# A nanobody against an archaeal proteasome beta subunit

How does a binder cover a patch of oily side chains when charged groups and exposed backbone lie right beside it? Burying hydrocarbon is favorable, but polar groups that lose their water need new partners. This site on an archaeal proteasome subunit beta poses both problems at once. All structures and binding outcomes here are computational estimates, and none has been measured.

Target sequence: MEDVKKGTTTVAIVCKDAVVLATDRRASMGYLVAHKNVKKVYQIDDYIGATVAGSVGDIQSLIGSLKAEVNLYKMKNGAKMSTRSLATLTSHILHGQRYYPLIAWLVVAGFDDKPVAYSIDPIGGVNEDKAISTGSGSLVAYGVLESMYKDDMGWEEGAFVAIKAIKAAIERDLATGNGITMAVIDKDGYRELSDDEIVGLMNQN

Starting nanobody: QLQLVESGGGLVQAGGSMRLSCAASRNIADFIVGWHRQAPGKQRELVAKIFLGRIYYADSVKGRFTISRDNTKNTVYLQMNSLKVEDTAVYYCAALDLEEMILYWGQGTQVTVSS

Structure prediction before any mutation:
Amino acid sequence: MEDVKKGTTTVAIVCKDAVVLATDRRASMGYLVAHKNVKKVYQIDDYIGATVAGSVGDIQSLIGSLKAEVNLYKMKNGAKMSTRSLATLTSHILHGQRYYPLIAWLVVAGFDDKPVAYSIDPIGGVNEDKAISTGSGSLVAYGVLESMYKDDMGWEEGAFVAIKAIKAAIERDLATGNGITMAVIDKDGYRELSDDEIVGLMNQN
Amino acid sequence: QLQLVESGGGLVQAGGSMRLSCAASRNIADFIVGWHRQAPGKQRELVAKIFLGRIYYADSVKGRFTISRDNTKNTVYLQMNSLKVEDTAVYYCAALDLEEMILYWGQGTQVTVSS
Repeated sequence: MEDVKKGTTTVAIVCKDAVVLATDRRASMGYLVAHKNVKKVYQIDDYIGATVAGSVGDIQSLIGSLKAEVNLYKMKNGAKMSTRSLATLTSHILHGQRYYPLIAWLVVAGFDDKPVAYSIDPIGGVNEDKAISTGSGSLVAYGVLESMYKDDMGWEEGAFVAIKAIKAAIERDLATGNGITMAVIDKDGYRELSDDEIVGLMNQN
Repeated sequence: QLQLVESGGGLVQAGGSMRLSCAASRNIADFIVGWHRQAPGKQRELVAKIFLGRIYYADSVKGRFTISRDNTKNTVYLQMNSLKVEDTAVYYCAALDLEEMILYWGQGTQVTVSS
């Protein structure tokens, strides 16, 4: 049936040589914190990650389908699917379920020959951008992104901006909380940062 | 719940202009709001969307259509200029509530562009 509703704040920042993905960890049901350590950033392929906002059930189904399609593409073509192609496929999947549409807002981000990020929401379209936020806390996060984003930031500076945006949303959005998960994607692939690394980034100011 | 009501459709000659309105029953300033259209026998397609001043247009309408909003009236507009026969469709307003992750649709308004 309907999964736990969740507010969410996700952020994607395209840096000079990497893309940074960051999310909160909270799932809520009304005013209740239903889960305190929810996964909202996923590795899809060696050089592609995604963030998700929306119901847990719909998100898990969609992520599974994307991983399957990427793997089938590799098997058939002997080459990895590009980030742009995956973003387009994601948009098609969201539109193709008219009877029970997936109500999910995703960012698909990766490193092809350069770092890129695409926003895909239930209204439609595939929107490339350098600084993206999704979810209930995105209104607050965009305030930080609009003031702090700069072209050609190093990934550590971009990560710091992402942390500030998520922290601002934690303070103002009841549905955002319980810490920060972060991944970085560059020419060497996808990696998720440890809690110690995230704390270290917060303390660099 | 949210009610969305489209208006402003009708018959217009090719090359003409028309403005569609989408009146919301409550404040939607925080929503992602957009216009879709569905021509006979075709799939519904996104035409334009707006969120916090960020605007997207489909390639087929870029430069001809303008989406805008008046938050004091809870109304979203689609200004359609240089209309073509292929713009003939039912136009739907859509709004996404980010807190509940619920997508609302209007009932649609017919736009017919005659040659």

Numbering is sequential along each chain, with no antibody scheme. Target residues are always labelled as such, and all others are the binder's. Each trial is compared with the baseline, the best design so far.

At the start, I32 in the CDR1 loop lies against target W105, D121 and I123. CDR2 supplies salt bridges and covers target L139 and Y142, while CDR3 reaches target I103, W105, P122 and I123.

## The loop around target I123 and the nearby acids

Would the binder bind better or worse after D30V and L96D together? Far worse, by prediction, so the baseline stays.

D30 originally rests on target L139, and L96 on target P122 and I123. The variant cannot be placed reliably, so its contacts are unknown. Burying an aspartate against proline and isoleucine is a plausible cost, but this trial does not separate the two substitutions.

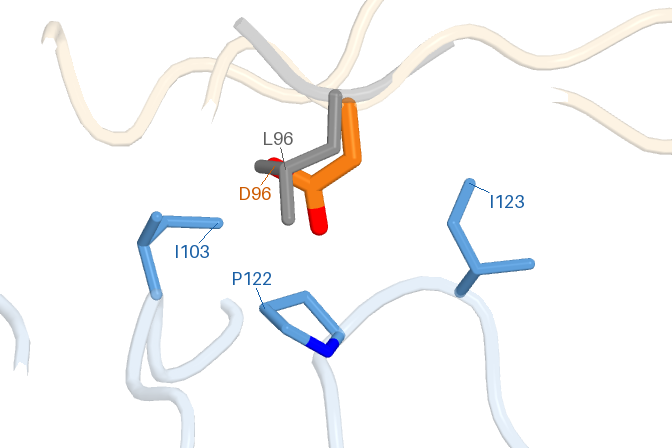
L96D, laid onto the earlier design's pose near target I103, P122 and I123, with the old side chain gray, the new one orange and target residues blue. Here and below, any dashes link polar atoms that lie close in one sampled model; a bond that most other predictions lack is treated as absent in the text.

Say we put R54H into the binder: gain, loss, or no real change? A predicted loss, and R54 stays.

Arginine forms salt bridges with target D129 and E146 and leans on target Y142, whereas histidine only grazes target D129. Being shorter and mostly neutral, it probably cannot serve both acids.

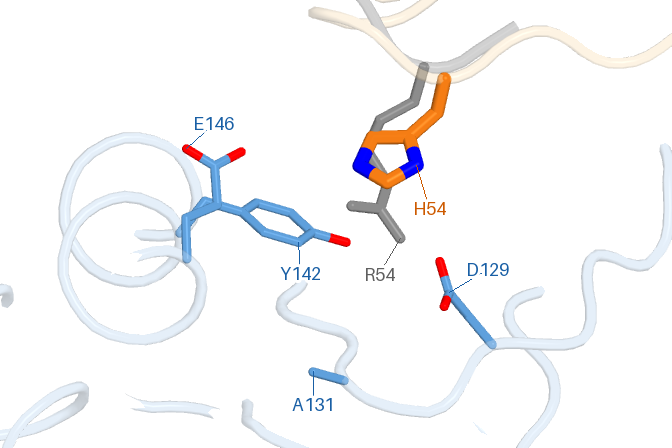
R54H with target D129, A131, Y142 and E146.

Is the variant with Y56H and I102V better, worse, or the same as the baseline? Far worse in the computation, and both substitutions are dropped.

Y56 lies over target G125, while I102 has no consistent target contact. No trustworthy pose emerges for the variant. Histidine may cover the glycine less well, or valine may alter the shape of CDR3, but the contacts do not explain so large a fall.

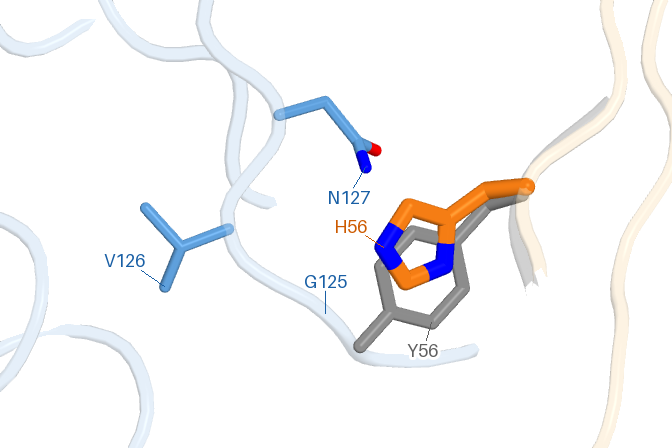
Y56H, laid onto the earlier design's pose, with target G125, V126 and N127.

## The surface around target W105

Suppose someone claims that I32L with L96F makes a better binder. Do the predictions agree? They do, and this variant becomes the baseline.

L32 touches target W105, D121 and I123, just as isoleucine does. Position 96 changes more, moving from target P122 and I123 to target I103, W105 and P122. Elsewhere, A94 meets target I123 and L98 meets target G135. The broad phenyl ring plausibly fills this nonpolar surface better, though this trial alone cannot assign the credit.

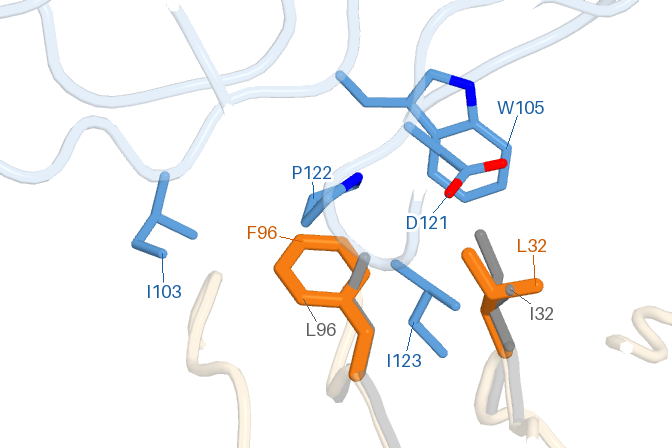
I32L and L96F with target I103, W105, D121, P122 and I123.

Would binding be better or worse after L32I alone? Neither, as it is expected to be similar. The baseline keeps L32.

Both isomers reach the same target residues. F96 picks up target I123 as A94 loses it, and L98 trades target G135 for target L139. Since position 32 makes little difference here, the preceding gain appears to come from L96F.

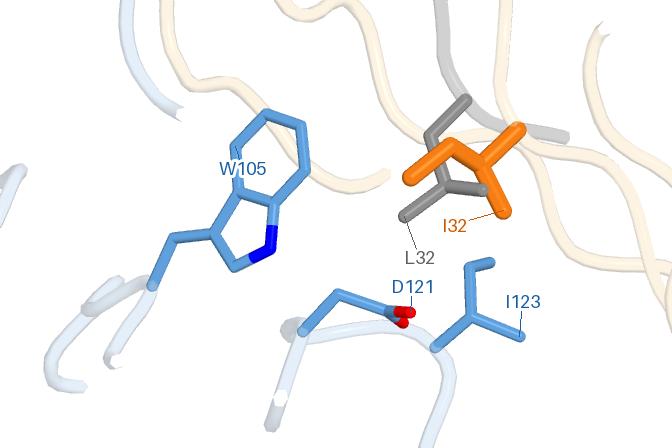
L32I with target W105, D121 and I123.

Say we introduce L98P: gain, loss, or no real change? A computed gain, and P98 joins the baseline.

Leucine contacts target W105 and G135, while proline contacts target W105 and L139. The neighbors shift too: E99 reaches target L139, F96 exchanges target I103 for target I123, and both L32 and A94 lose target I123. Proline restricts the backbone, so it may hold CDR3 in a suitable shape while offering a compact nonpolar ring.

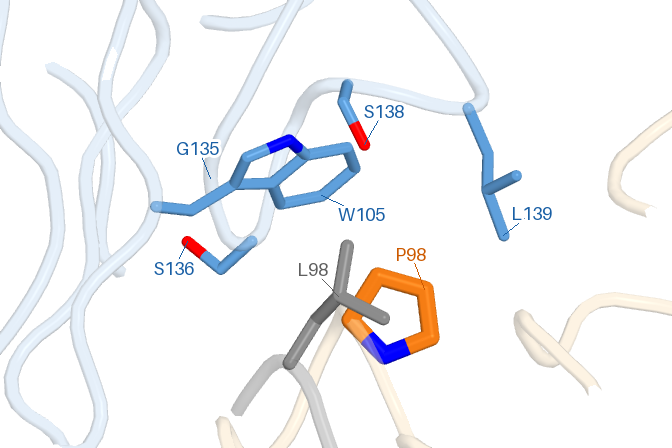
L98P with target W105, G135, S136, S138 and L139.

With P98 in place, is L32I better, worse, or the same? Better, as modelled, and I32 is carried forward.

L32 now touches only target W105 and D121, and isoleucine restores the contact with target I123. K49 also settles against target D121, F96 regains target I103, and M101 reaches target G135. A substitution that is neutral beside L98 helps beside P98, perhaps because isoleucine's branch near the backbone suits the rearranged interface.

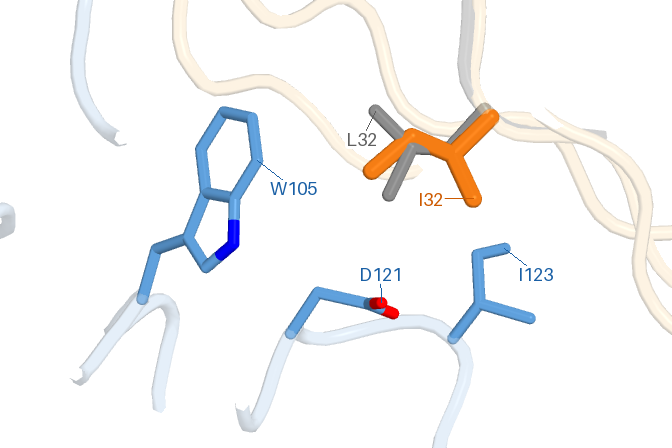
L32I shown beside target W105, D121 and I123.

Does the claim that P98E improves on the baseline hold? No, predicted binding is worse, and P98 stays.

Glutamate keeps target W105 but loses target L139. E99 also leaves target L139, and M101 leaves target W105. A flexible, charged residue probably supports this loop less well against a nonpolar surface.

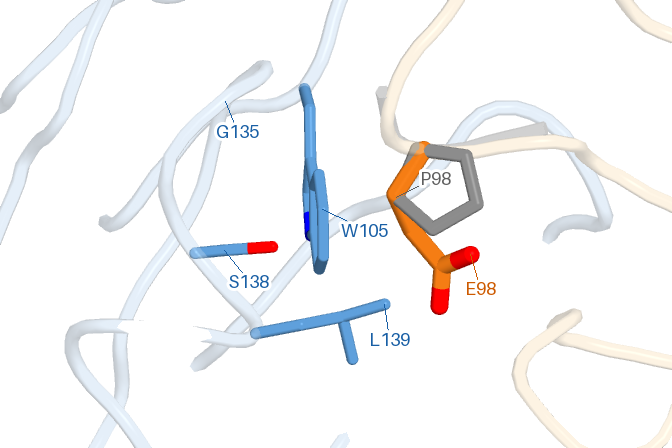
P98E with target W105, G135, S138 and L139.

Would the binder do better or worse with Y56W and P98L? Worse, the prediction says, so neither is kept.

Y56 only brushes target N127 in this baseline, while tryptophan lies on target G125. L98 touches target W105 and L139, as proline does. However, K49 loses its packing against target D121, F51 against target W105, and L52 against target L139. Giving up proline could account for the decline, given the earlier L98P result, but the tryptophan's share is unknown.

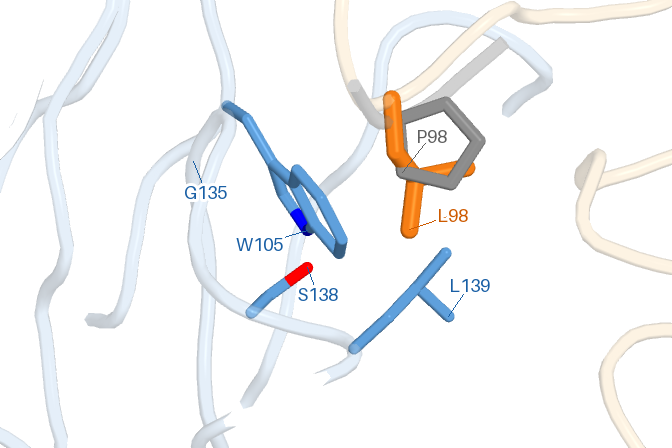
P98L with target W105, G135, S138 and L139.

## The base of CDR3 and the CDR2 turn

Say we build in A94F: gain, loss, or no real change? A large predicted loss, so A94 remains.

Alanine scarcely reaches target I123, whereas phenylalanine presses against it. Y56 gains contact with target N127, but L46 leaves target G124, and K49 no longer nestles against target D121 and I123. The ring likely crowds this loop of the target, making its own contact at its neighbors' expense.

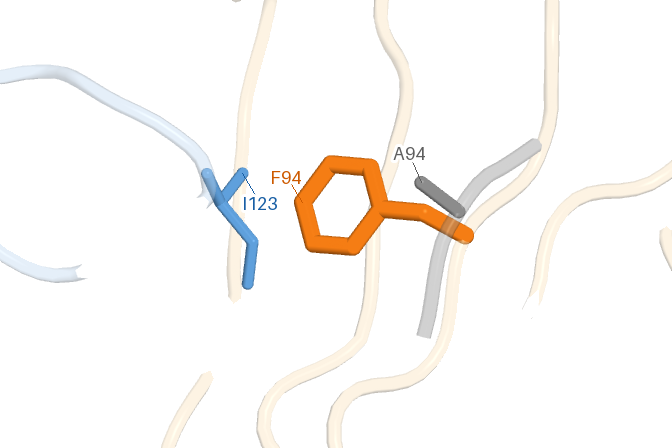
A94F with target I123.

Is G53K better, worse, or the same as the baseline? About the same by computation, and G53 stays.

Neither residue makes a lasting target contact. Lysine could in principle pair with target E146, but no such bridge appears, and it probably stays in solvent.

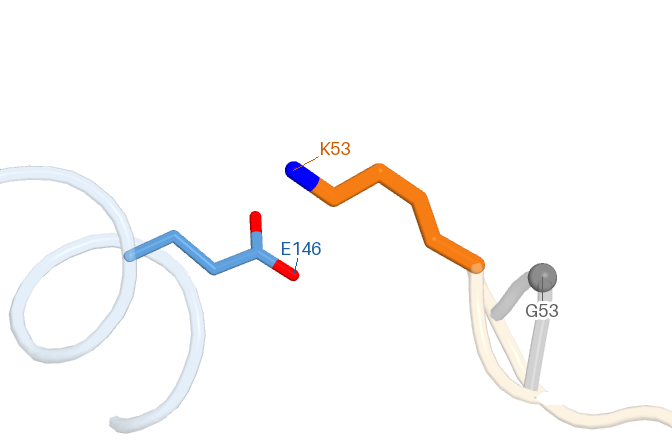
G53K with target E146.

## Along CDR3

Is it fair to claim that P98K with E100D binds better? No, the pair is predicted to bind worse and is set aside.

K98 still contacts target W105 and L139, and D100 forms a salt bridge with target K5, which E100 hardly touches in this baseline. R54 adds a hydrogen bond to target Y142. Meanwhile, E99 loses target L139, and M101 gives up target A53 and W105 while gaining target A104. The losses resemble those with P98E, which points toward the missing proline, although neither substitution is tested alone.

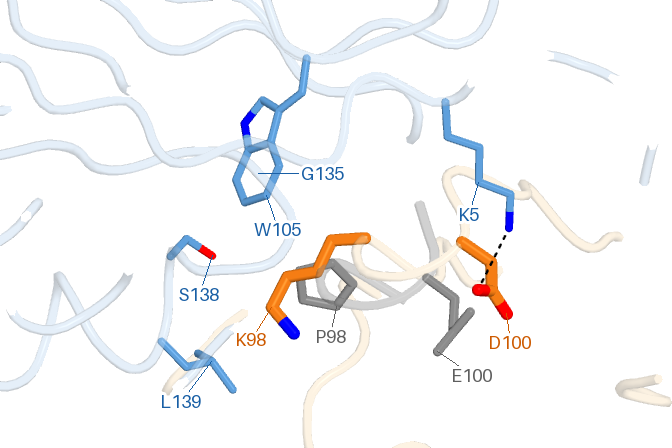
P98K and E100D with target K5, W105, G135, S138 and L139.

Would binding be better or worse after F96L and P98E? Far worse, as computed, and the baseline holds.

F96 spans target I103, W105, P122 and I123, and P98 covers target W105 and L139. The variant has no dependable pose to compare. Because P98E alone costs less, shrinking the ring at position 96 to leucine appears to add to the damage.

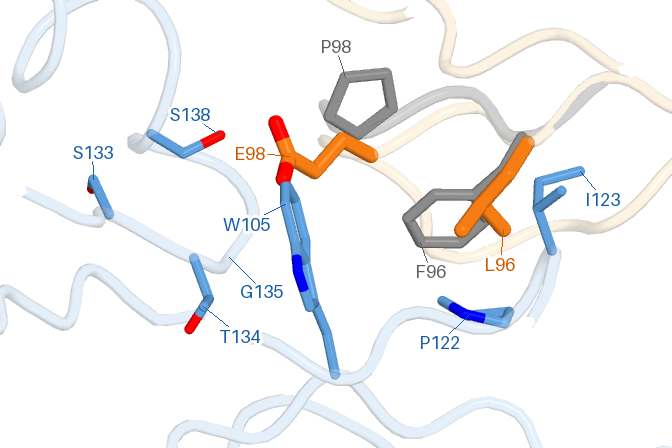
F96L and P98E, laid onto the earlier design's pose, with target residues including W105, P122, I123 and G135.

## The flanks of CDR2

Say we make I55L: gain, loss, or no real change? No real change is predicted, and I55 stays.

Isoleucine has no stable target contact, and leucine only skims target N127. Swapping isomers so far toward the periphery probably alters little that the target encounters.

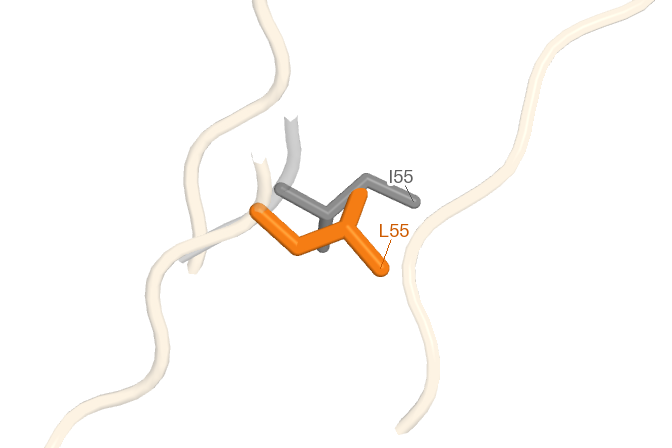
I55L, with no target residue close enough to be drawn.

Is F51Y better, worse, or the same as the baseline? Worse in the prediction, so F51 is retained.

Phenylalanine sits against target W105, L139 and Y142. Tyrosine keeps target W105 and makes a hydrogen bond to target S138, but loses the other two, and E99 also leaves target L139. Accommodating the hydroxyl seems to pull the ring away from packing that is worth more than the new bond.

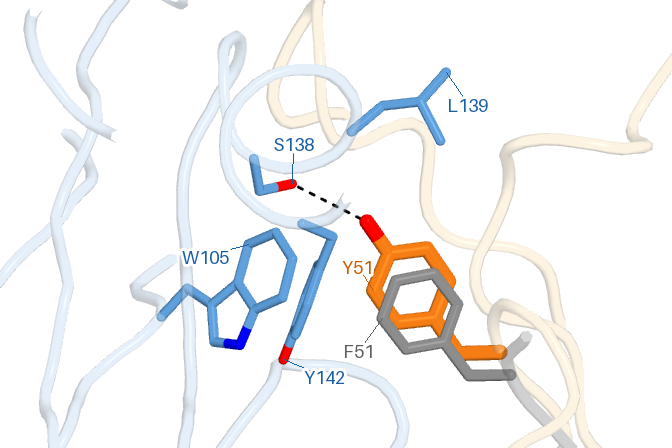
F51Y with target W105, S138, L139 and Y142.

## The whole interface

Which design ranks highest? It is the one carrying L96F and L98P, with position 32 back at its starting isoleucine. It is predicted to bind far better than the start, and its interface is modelled with confidence.

Final sequence: QLQLVESGGGLVQAGGSMRLSCAASRNIADFIVGWHRQAPGKQRELVAKIFLGRIYYADSVKGRFTISRDNTKNTVYLQMNSLKVEDTAVYYCAAFDPEEMILYWGQGTQVTVSS

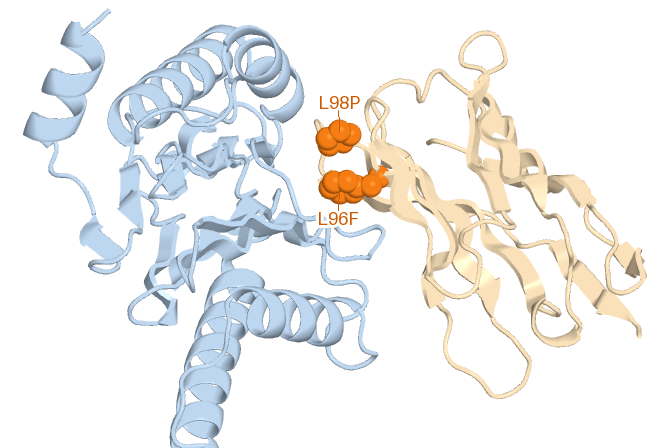
The whole final complex, with the target pale blue, the binder pale orange, and the changed side chains F96 and P98 as orange spheres.

What does this target want from a binder? The predictions favor close nonpolar cover over target I103, W105, P122, I123 and L139. That means a phenyl ring at position 96, proline at 98, isoleucine at 32 once that proline is present, and phenylalanine at 51, which also reaches target Y142.

Around this patch, they favor long, positively charged partners for the acids. R54 bridges target D129 and E146. K49 pairs with target D121 and, like H36, makes a hydrogen bond to the target's backbone, though neither of those positions is varied. The substitutions tried at positions 53 and 55 make little difference.

The predictions disfavor bulk at position 94, histidine at 54, a hydroxyl on the ring at 51, and every tested variant that gives up P98. The pairs D30V with L96D and Y56H with I102V are also best avoided, although the blame within each is unresolved. An added hydrogen bond or salt bridge is not expected to help here if the surrounding packing suffers.